The target was a glyoxalase/fosfomycin resistance/dioxygenase domain-containing protein from Verticillium.

Target sequence, possibly one domain of the protein: MSTKPTFFINASTSSPEEAKVFYTALGFTPAEWCDVPTTKALILPAPNEKICLMIHAVDCFKKFIPPDATVADTAKTNETLLTIAVNSRDEVDALLAKAVAAGGKSDPYTMKDHGAEMGMYVRSFTDLDGHLWEAFFMDWQKTE

Starting nanobody, numbered sequentially along the chain: EVQLVESGGGLVQAGGSLRLSCVASGITLSEFLNAWYRQPPGNERDWVATIFRTIPYYADSVKGRFTVSRDNAKNTLYLQMNSLEPEDTATYYCWDFINEIWGQGTLVTVSS

Modelled complex:
Amino acid sequence: MSTKPTFFINASTSSPEEAKVFYTALGFTPAEWCDVPTTKALILPAPNEKICLMIHAVDCFKKFIPPDATVADTAKTNETLLTIAVNSRDEVDALLAKAVAAGGKSDPYTMKDHGAEMGMYVRSFTDLDGHLWEAFFMDWQKTE
Amino acid sequence: EVQLVESGGGLVQAGGSLRLSCVASGITLSEFLNAWYRQPPGNERDWVATIFRTIPYYADSVKGRFTVSRDNAKNTLYLQMNSLEPEDTATYYCWDFINEIWGQGTLVTVSS
């Protein structure tokens, strides 16, 4: 049985087409039922296939929020940090390498000793709009 | 039995209009994400329109001519098709994302 998204993240972008290229390079899968100039549906890569990123041009995103609300400028402000788990340290590093190769920024801030003593390996990146992501791996075998 | 049933297809002249209906039975339409697809004779199934929550999205080939809508009280998805062209000739299918089901299709033939 194929896995399908049950959790949808709606975010804004200055360019849905450039966002599609960026996230596809990270292994996200564009969904044909919403692949248009104003919005891209992008299913996260394994093991996170139940999550779909709906990334909208600003004018489209405004239709999802109250009429008097403004759309955040993620190049200048941050409201949300999206953190995903992966299966190894190598997968964390691979995702970061893909993000940089696609034009994102790796490690936009320094995270000194963040969870390392508990077996956590964490790195962060931004997409082309400044949306902030973290990828982490937790080595549960370090509990001894 | 759980199914989606399309209706409203038929023969229409170019420039005409048709309204397709997709009625769910045995289930409630998810009210979250529904779509219309079409399969032209001898071709693969193509995406036509999506309604995500309340926001519609359209393939370039139908934008400005087709309108997708949902009537939750009637458990029905609609596709209003205006300014029909011979290239719109196809069997039209509705799809419900959450329940993972397709309808059986309704044939639309647009004559020149």

All structures and effects on binding described here came from computation, and none was measured.

Round 1 changed the nanobody's Phe52 to Tyr in CDR2 and Phe97 to His in CDR3, and the variant was predicted to bind more tightly. Tyr52 kept the ring's packing against target Phe8, Met54 and Phe64 and added a hydrogen bond to Asn10. His97 stayed against target Lys4 and Pro5 but left Phe8, while binder Trp95 lost contact with target Trp33. The new hydrogen bond was a plausible source of the gain, though this round could not separate the substitutions. The variant became the current lead.

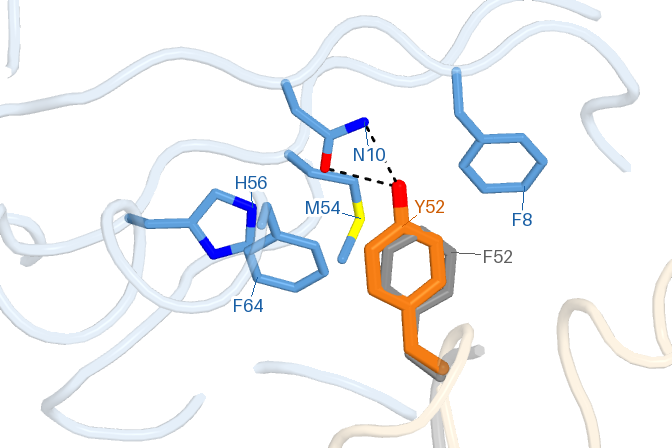
Phe52 to Tyr beside target Phe8, Asn10, Met54, His56 and Phe64, with the old side chain gray, the new one orange and the target blue. Each close-up shows one of several predicted models, with close polar atoms joined by dashes; some don't hold up in repeat predictions, and the text doesn't count them.

In round 2, Tyr52 to Ser was predicted to weaken binding greatly. No reliable binding arrangement emerged. Serine retained a hydroxyl, but probably lacked both the reach to meet target Asn10 and the bulk to cover Phe8, Met54 and Phe64.

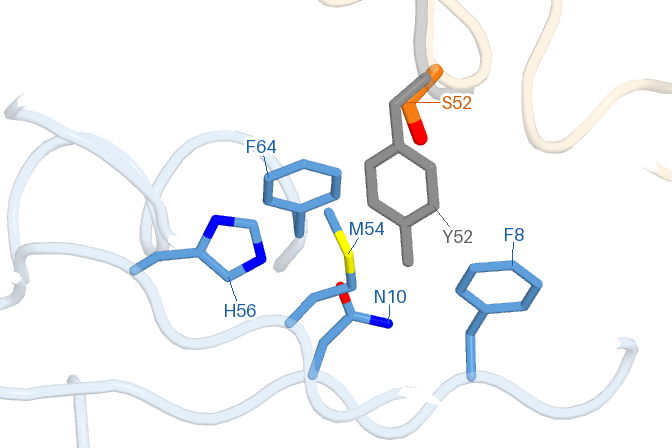
Tyr52 to Ser, overlaid on the earlier design's pose, with target Phe8, Asn10, Met54 and Phe64.

Round 3 paired Ile55 to Leu in CDR2 with His97 to Ile, giving a design predicted to bind worse than the current lead. Leu55 touched the same target helix residues as isoleucine had, Lys63 and Phe64. Ile97 kept target Pro5 but traded Lys4 for Trp33, which binder Trp95 also touched again. Either the loss of Lys4 or the different branching at position 55 could have been responsible, and neither substitution was kept.

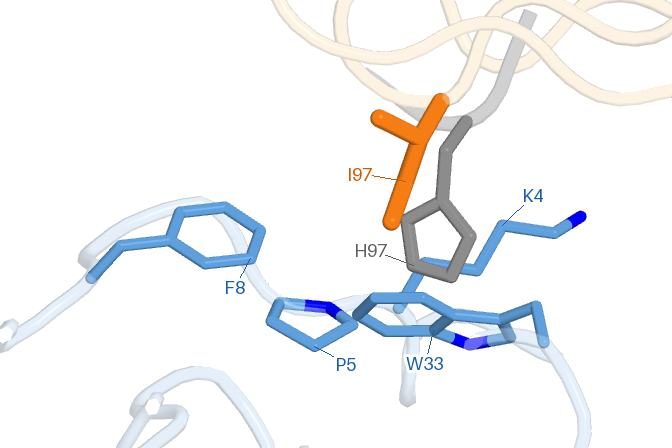
His97 to Ile with target Lys4, Pro5, Phe8 and Trp33.

With Tyr52 to Arg in round 4, the nanobody was predicted to bind far more weakly. The complex could not be modelled with confidence. Arginine offered length and hydrogen-bond donors, but its charge was probably a poor match for the largely nonpolar patch that tyrosine had covered.

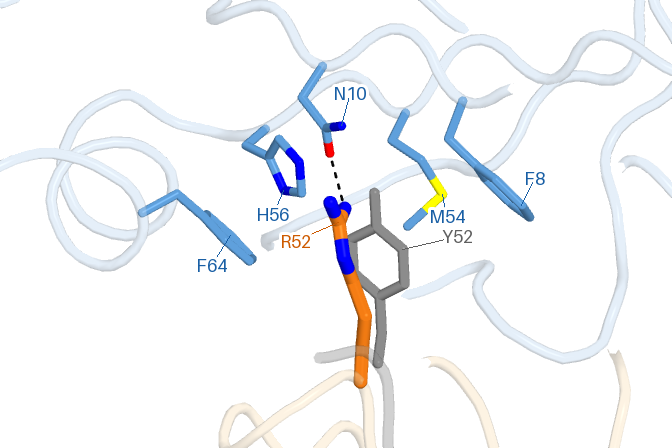
Tyr52 to Arg with target Phe8, Asn10, Met54 and Phe64.

Round 5 tested Thr50 to Ala in CDR2, which was predicted to weaken binding. Alanine still packed against target Trp33, but threonine's hydrogen bond to that residue's backbone was gone, as was the one from binder Tyr57 to target Thr39. The threonine hydroxyl seemed to help anchor the loop, so Thr50 stayed.

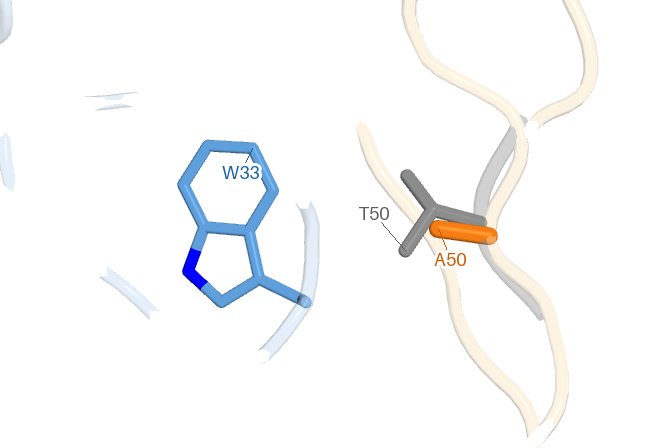
Thr50 to Ala beside target Trp33.

Round 6 combined Tyr52 to Thr with Ile55 to Tyr, and the result was predicted to bind much worse. Its placement was too uncertain for contacts to be read. Losing the ring at position 52 could have been enough, as with serine, though a bulky tyrosine might also have crowded target Lys63 and Phe64.

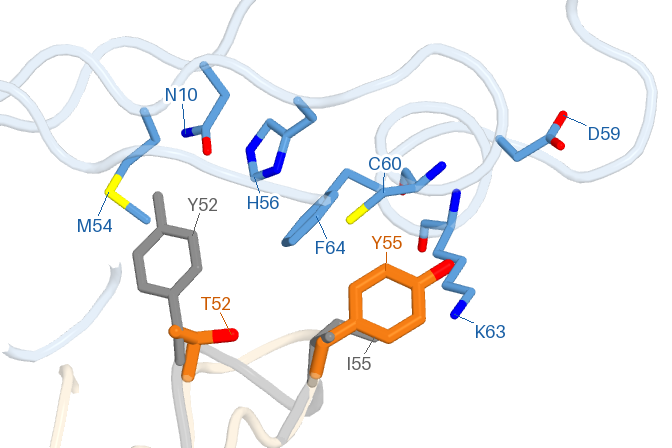
Tyr52 to Thr and Ile55 to Tyr, overlaid on the earlier design's pose, with target Asn10, Met54, Lys63 and Phe64.

Ile98 to Leu, the CDR3 substitution of round 7, was predicted to strengthen binding. In the current lead, Ile98 had only grazed target Pro5, whereas Leu98 made a backbone hydrogen bond to target Lys4, a bond also present in the starting design. Because the main chain made this contact, leucine may have helped indirectly, by letting the loop settle against the target's N-terminal segment. This design became the current lead.

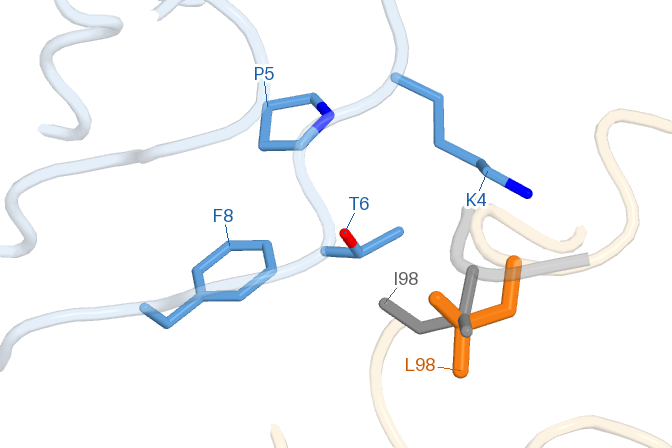
Ile98 to Leu with target Lys4, Pro5, Thr6 and Phe8.

In round 8, Ile55 to Val yielded a nanobody predicted to bind more tightly. Valine, one carbon smaller, still packed against target Lys63 and Phe64, and binder Trp95 regained its contact with target Trp33. That contact had also returned in round 3 without a net benefit, so the contacts did not fully explain the gain. A compact side chain may simply have fitted the helix better. Val55 was carried into the current lead.

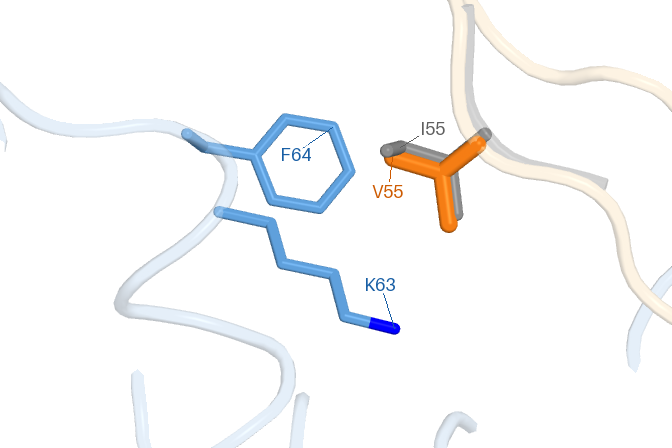
Ile55 to Val with target Lys63 and Phe64.

Round 9 introduced Thr50 to Gln and Tyr57 to Leu, both in CDR2, and together they were predicted to weaken binding severely. No dependable model of the complex was obtained. In the current lead, Thr50 bonded to the backbone of target Trp33, while Tyr57 lay against target Cys34, Val36, Thr39 and Cys60 and hydrogen-bonded to Thr39. Glutamine may have been too long for the first role and leucine too small for the second, but their effects could not be told apart.

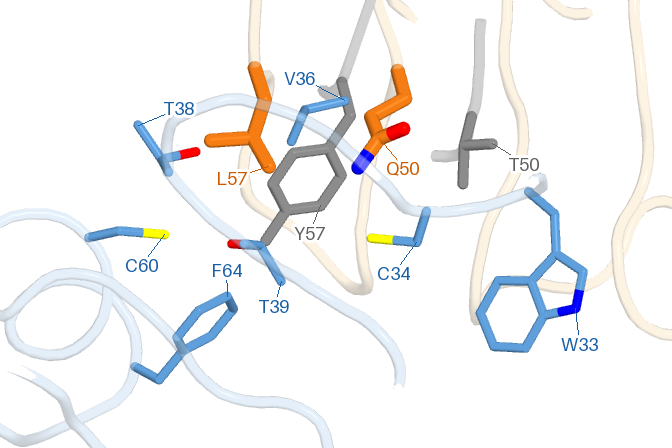
Tyr57 to Leu and Thr50 to Gln with target Trp33, Cys34, Val36, Thr39 and Cys60.

After Tyr57 to His in round 10, the design was predicted to bind far worse. Histidine kept target Cys34 and Val36, but lost Cys60 and both the packing and the hydrogen bond at Thr39. Its smaller, more polar ring apparently could not span this surface.

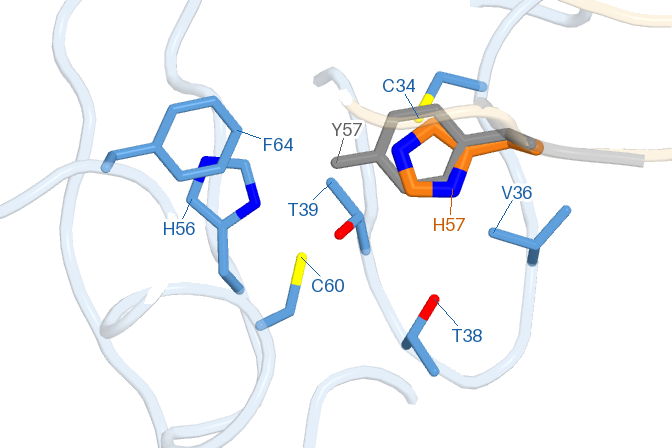
Tyr57 to His with target Cys34, Val36, Thr39 and Cys60.

Round 11 made Leu33 to Val in CDR1 alongside Tyr52 to Trp, and this variant was predicted to bind much more weakly. Val33 retained leucine's contacts with target Phe8 and Trp33. Trp52 packed on the same residues as tyrosine but made no hydrogen bond to Asn10. Binder Trp47, Val55 and Tyr57 also lost contact with target Glu32, Lys63 and Cys60, respectively. The larger ring may have pushed its neighbours away, although a cost from Val33 could not be excluded.

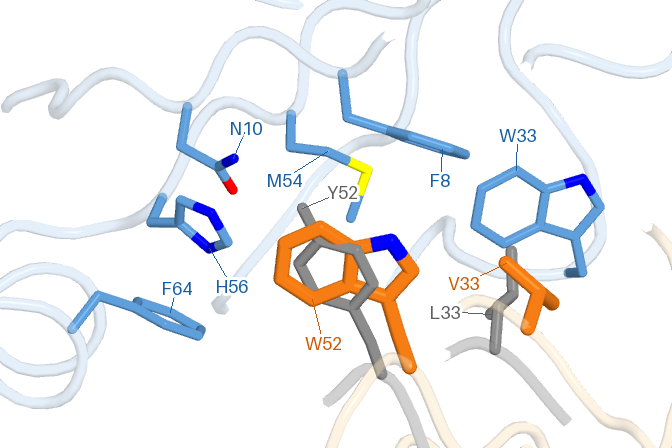
Tyr52 to Trp and Leu33 to Val with target Phe8, Asn10, Trp33, Met54 and Phe64.

For round 12, Tyr57 to Thr was predicted to weaken binding sharply. The nanobody shifted on the target. Thr57 kept Cys34 and Val36, gave up Thr39 and Cys60, and instead packed on Trp33 and bonded to its backbone. Binder Trp47 and Thr50 lost their own hydrogen bonds to that backbone, and Trp47 also left Val36. The new contacts, including one between binder Tyr52 and target His56, apparently did not make up for these losses.

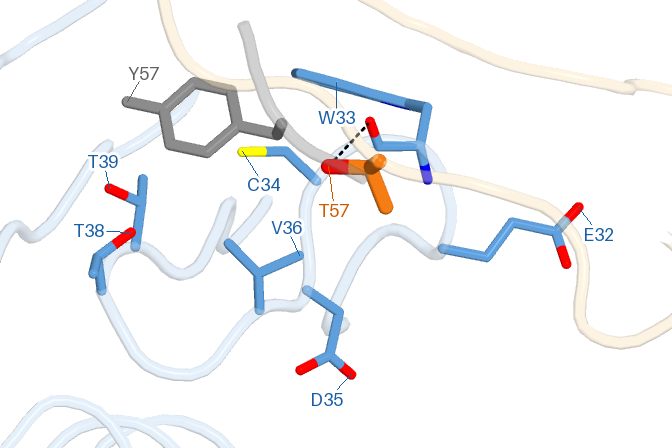
Tyr57 to Thr with target Trp33, Cys34, Val36 and Thr39.

Round 13 joined Tyr57 to Leu with His97 to Glu, a combination predicted to bind far more weakly. Leu57 reached only target Cys34. His97 had by then been packing on target Lys4, Pro5 and Phe8 and bonding to the Pro5 backbone, but Glu97 merely touched Pro5. It formed no salt bridge with Lys4, and the existing one from binder Glu100 disappeared. Binder Thr50 and Tyr52 also lost packing on target Trp33 and Phe8, respectively. Both substitutions could have contributed.

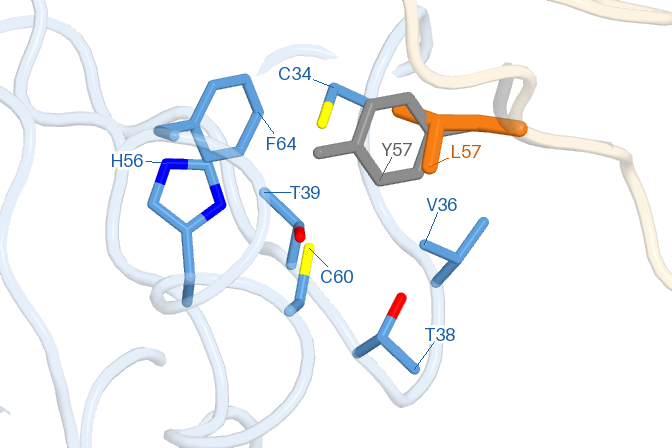
Tyr57 to Leu with target Cys34, Val36, Thr39 and Cys60.

In round 14, Tyr57 to Phe was predicted to leave binding about the same. Phenylalanine preserved the packing on target Cys34, Val36, Thr39 and Cys60, losing only the hydrogen bond to Thr39. Set beside histidine and threonine, this suggested that the six-membered ring mattered more than the hydroxyl. The current lead kept Tyr57.

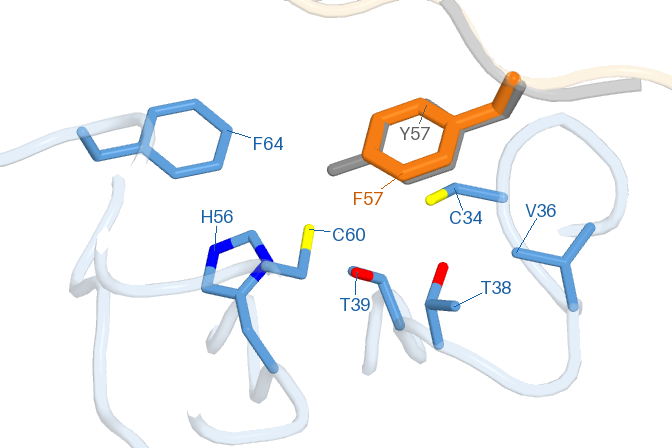
Tyr57 to Phe with target Cys34, Val36, Thr39 and Cys60.

Round 15 reverted His97 to Phe, and the variant was predicted to bind about as well as the current lead. Both rings packed on target Lys4, Pro5 and Phe8. The hydrogen bond to the Pro5 backbone and binder Thr50's packing on target Trp33 were lost at little apparent cost. This pointed to Tyr52 as the likelier source of the round 1 gain, though the surrounding sequence had since changed. His97 was retained.

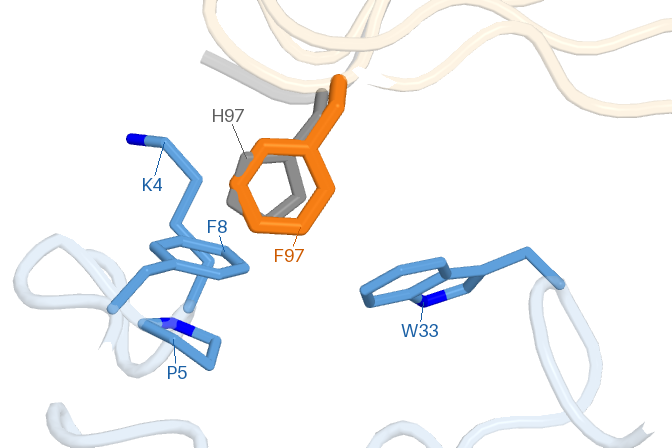
His97 to Phe with target Lys4, Pro5, Phe8 and Trp33.

The best design was the one from round 8, carrying Phe52 to Tyr, Ile55 to Val, Phe97 to His and Ile98 to Leu. It was predicted to bind far more tightly than the starting nanobody, with a confidently modelled interface.

Final sequence: EVQLVESGGGLVQAGGSLRLSCVASGITLSEFLNAWYRQPPGNERDWVATIYRTVPYYADSVKGRFTVSRDNAKNTLYLQMNSLEPEDTATYYCWDHLNEIWGQGTLVTVSS

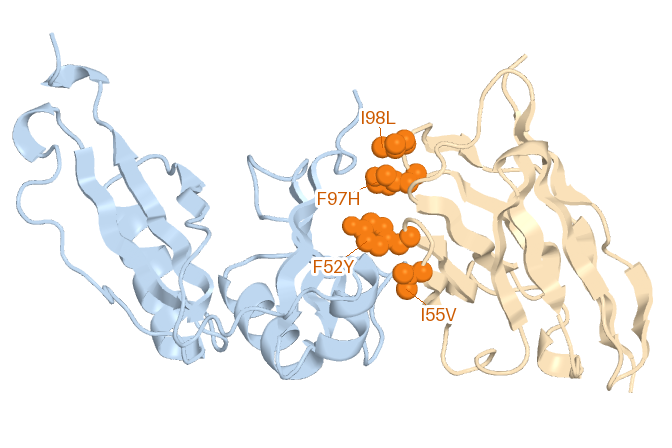
The whole final complex, with the target pale blue, the nanobody pale orange and the side chains that differ from the start as orange spheres.

The predictions favored a binder built around two aromatic rings in CDR2. Position 52 did best with tyrosine, covering target Phe8, Met54 and Phe64 while bonding to Asn10. Position 57 suited tyrosine or phenylalanine, broad enough to reach from target Cys34 and Val36 to Thr39 and Cys60. Nearby, the models preferred threonine at 50 for the backbone of target Trp33, and a compact valine at 55 against Lys63 and Phe64. In CDR3, histidine or phenylalanine at 97 and leucine at 98 suited the target's Lys4 and Pro5 segment, with binder Glu100 pairing with Lys4. Binder Phe32, Leu33, Tyr37, Trp47 and Trp95 added contacts with target Phe8, Glu32 and Trp33, but were never varied alone. The predictions argued against small or charged residues at 52, smaller side chains at 57 and removal of the hydroxyl at 50. Tryptophan at 52, leucine or tyrosine at 55, and isoleucine or glutamate at 97 were also disfavored, but only in combination with other substitutions.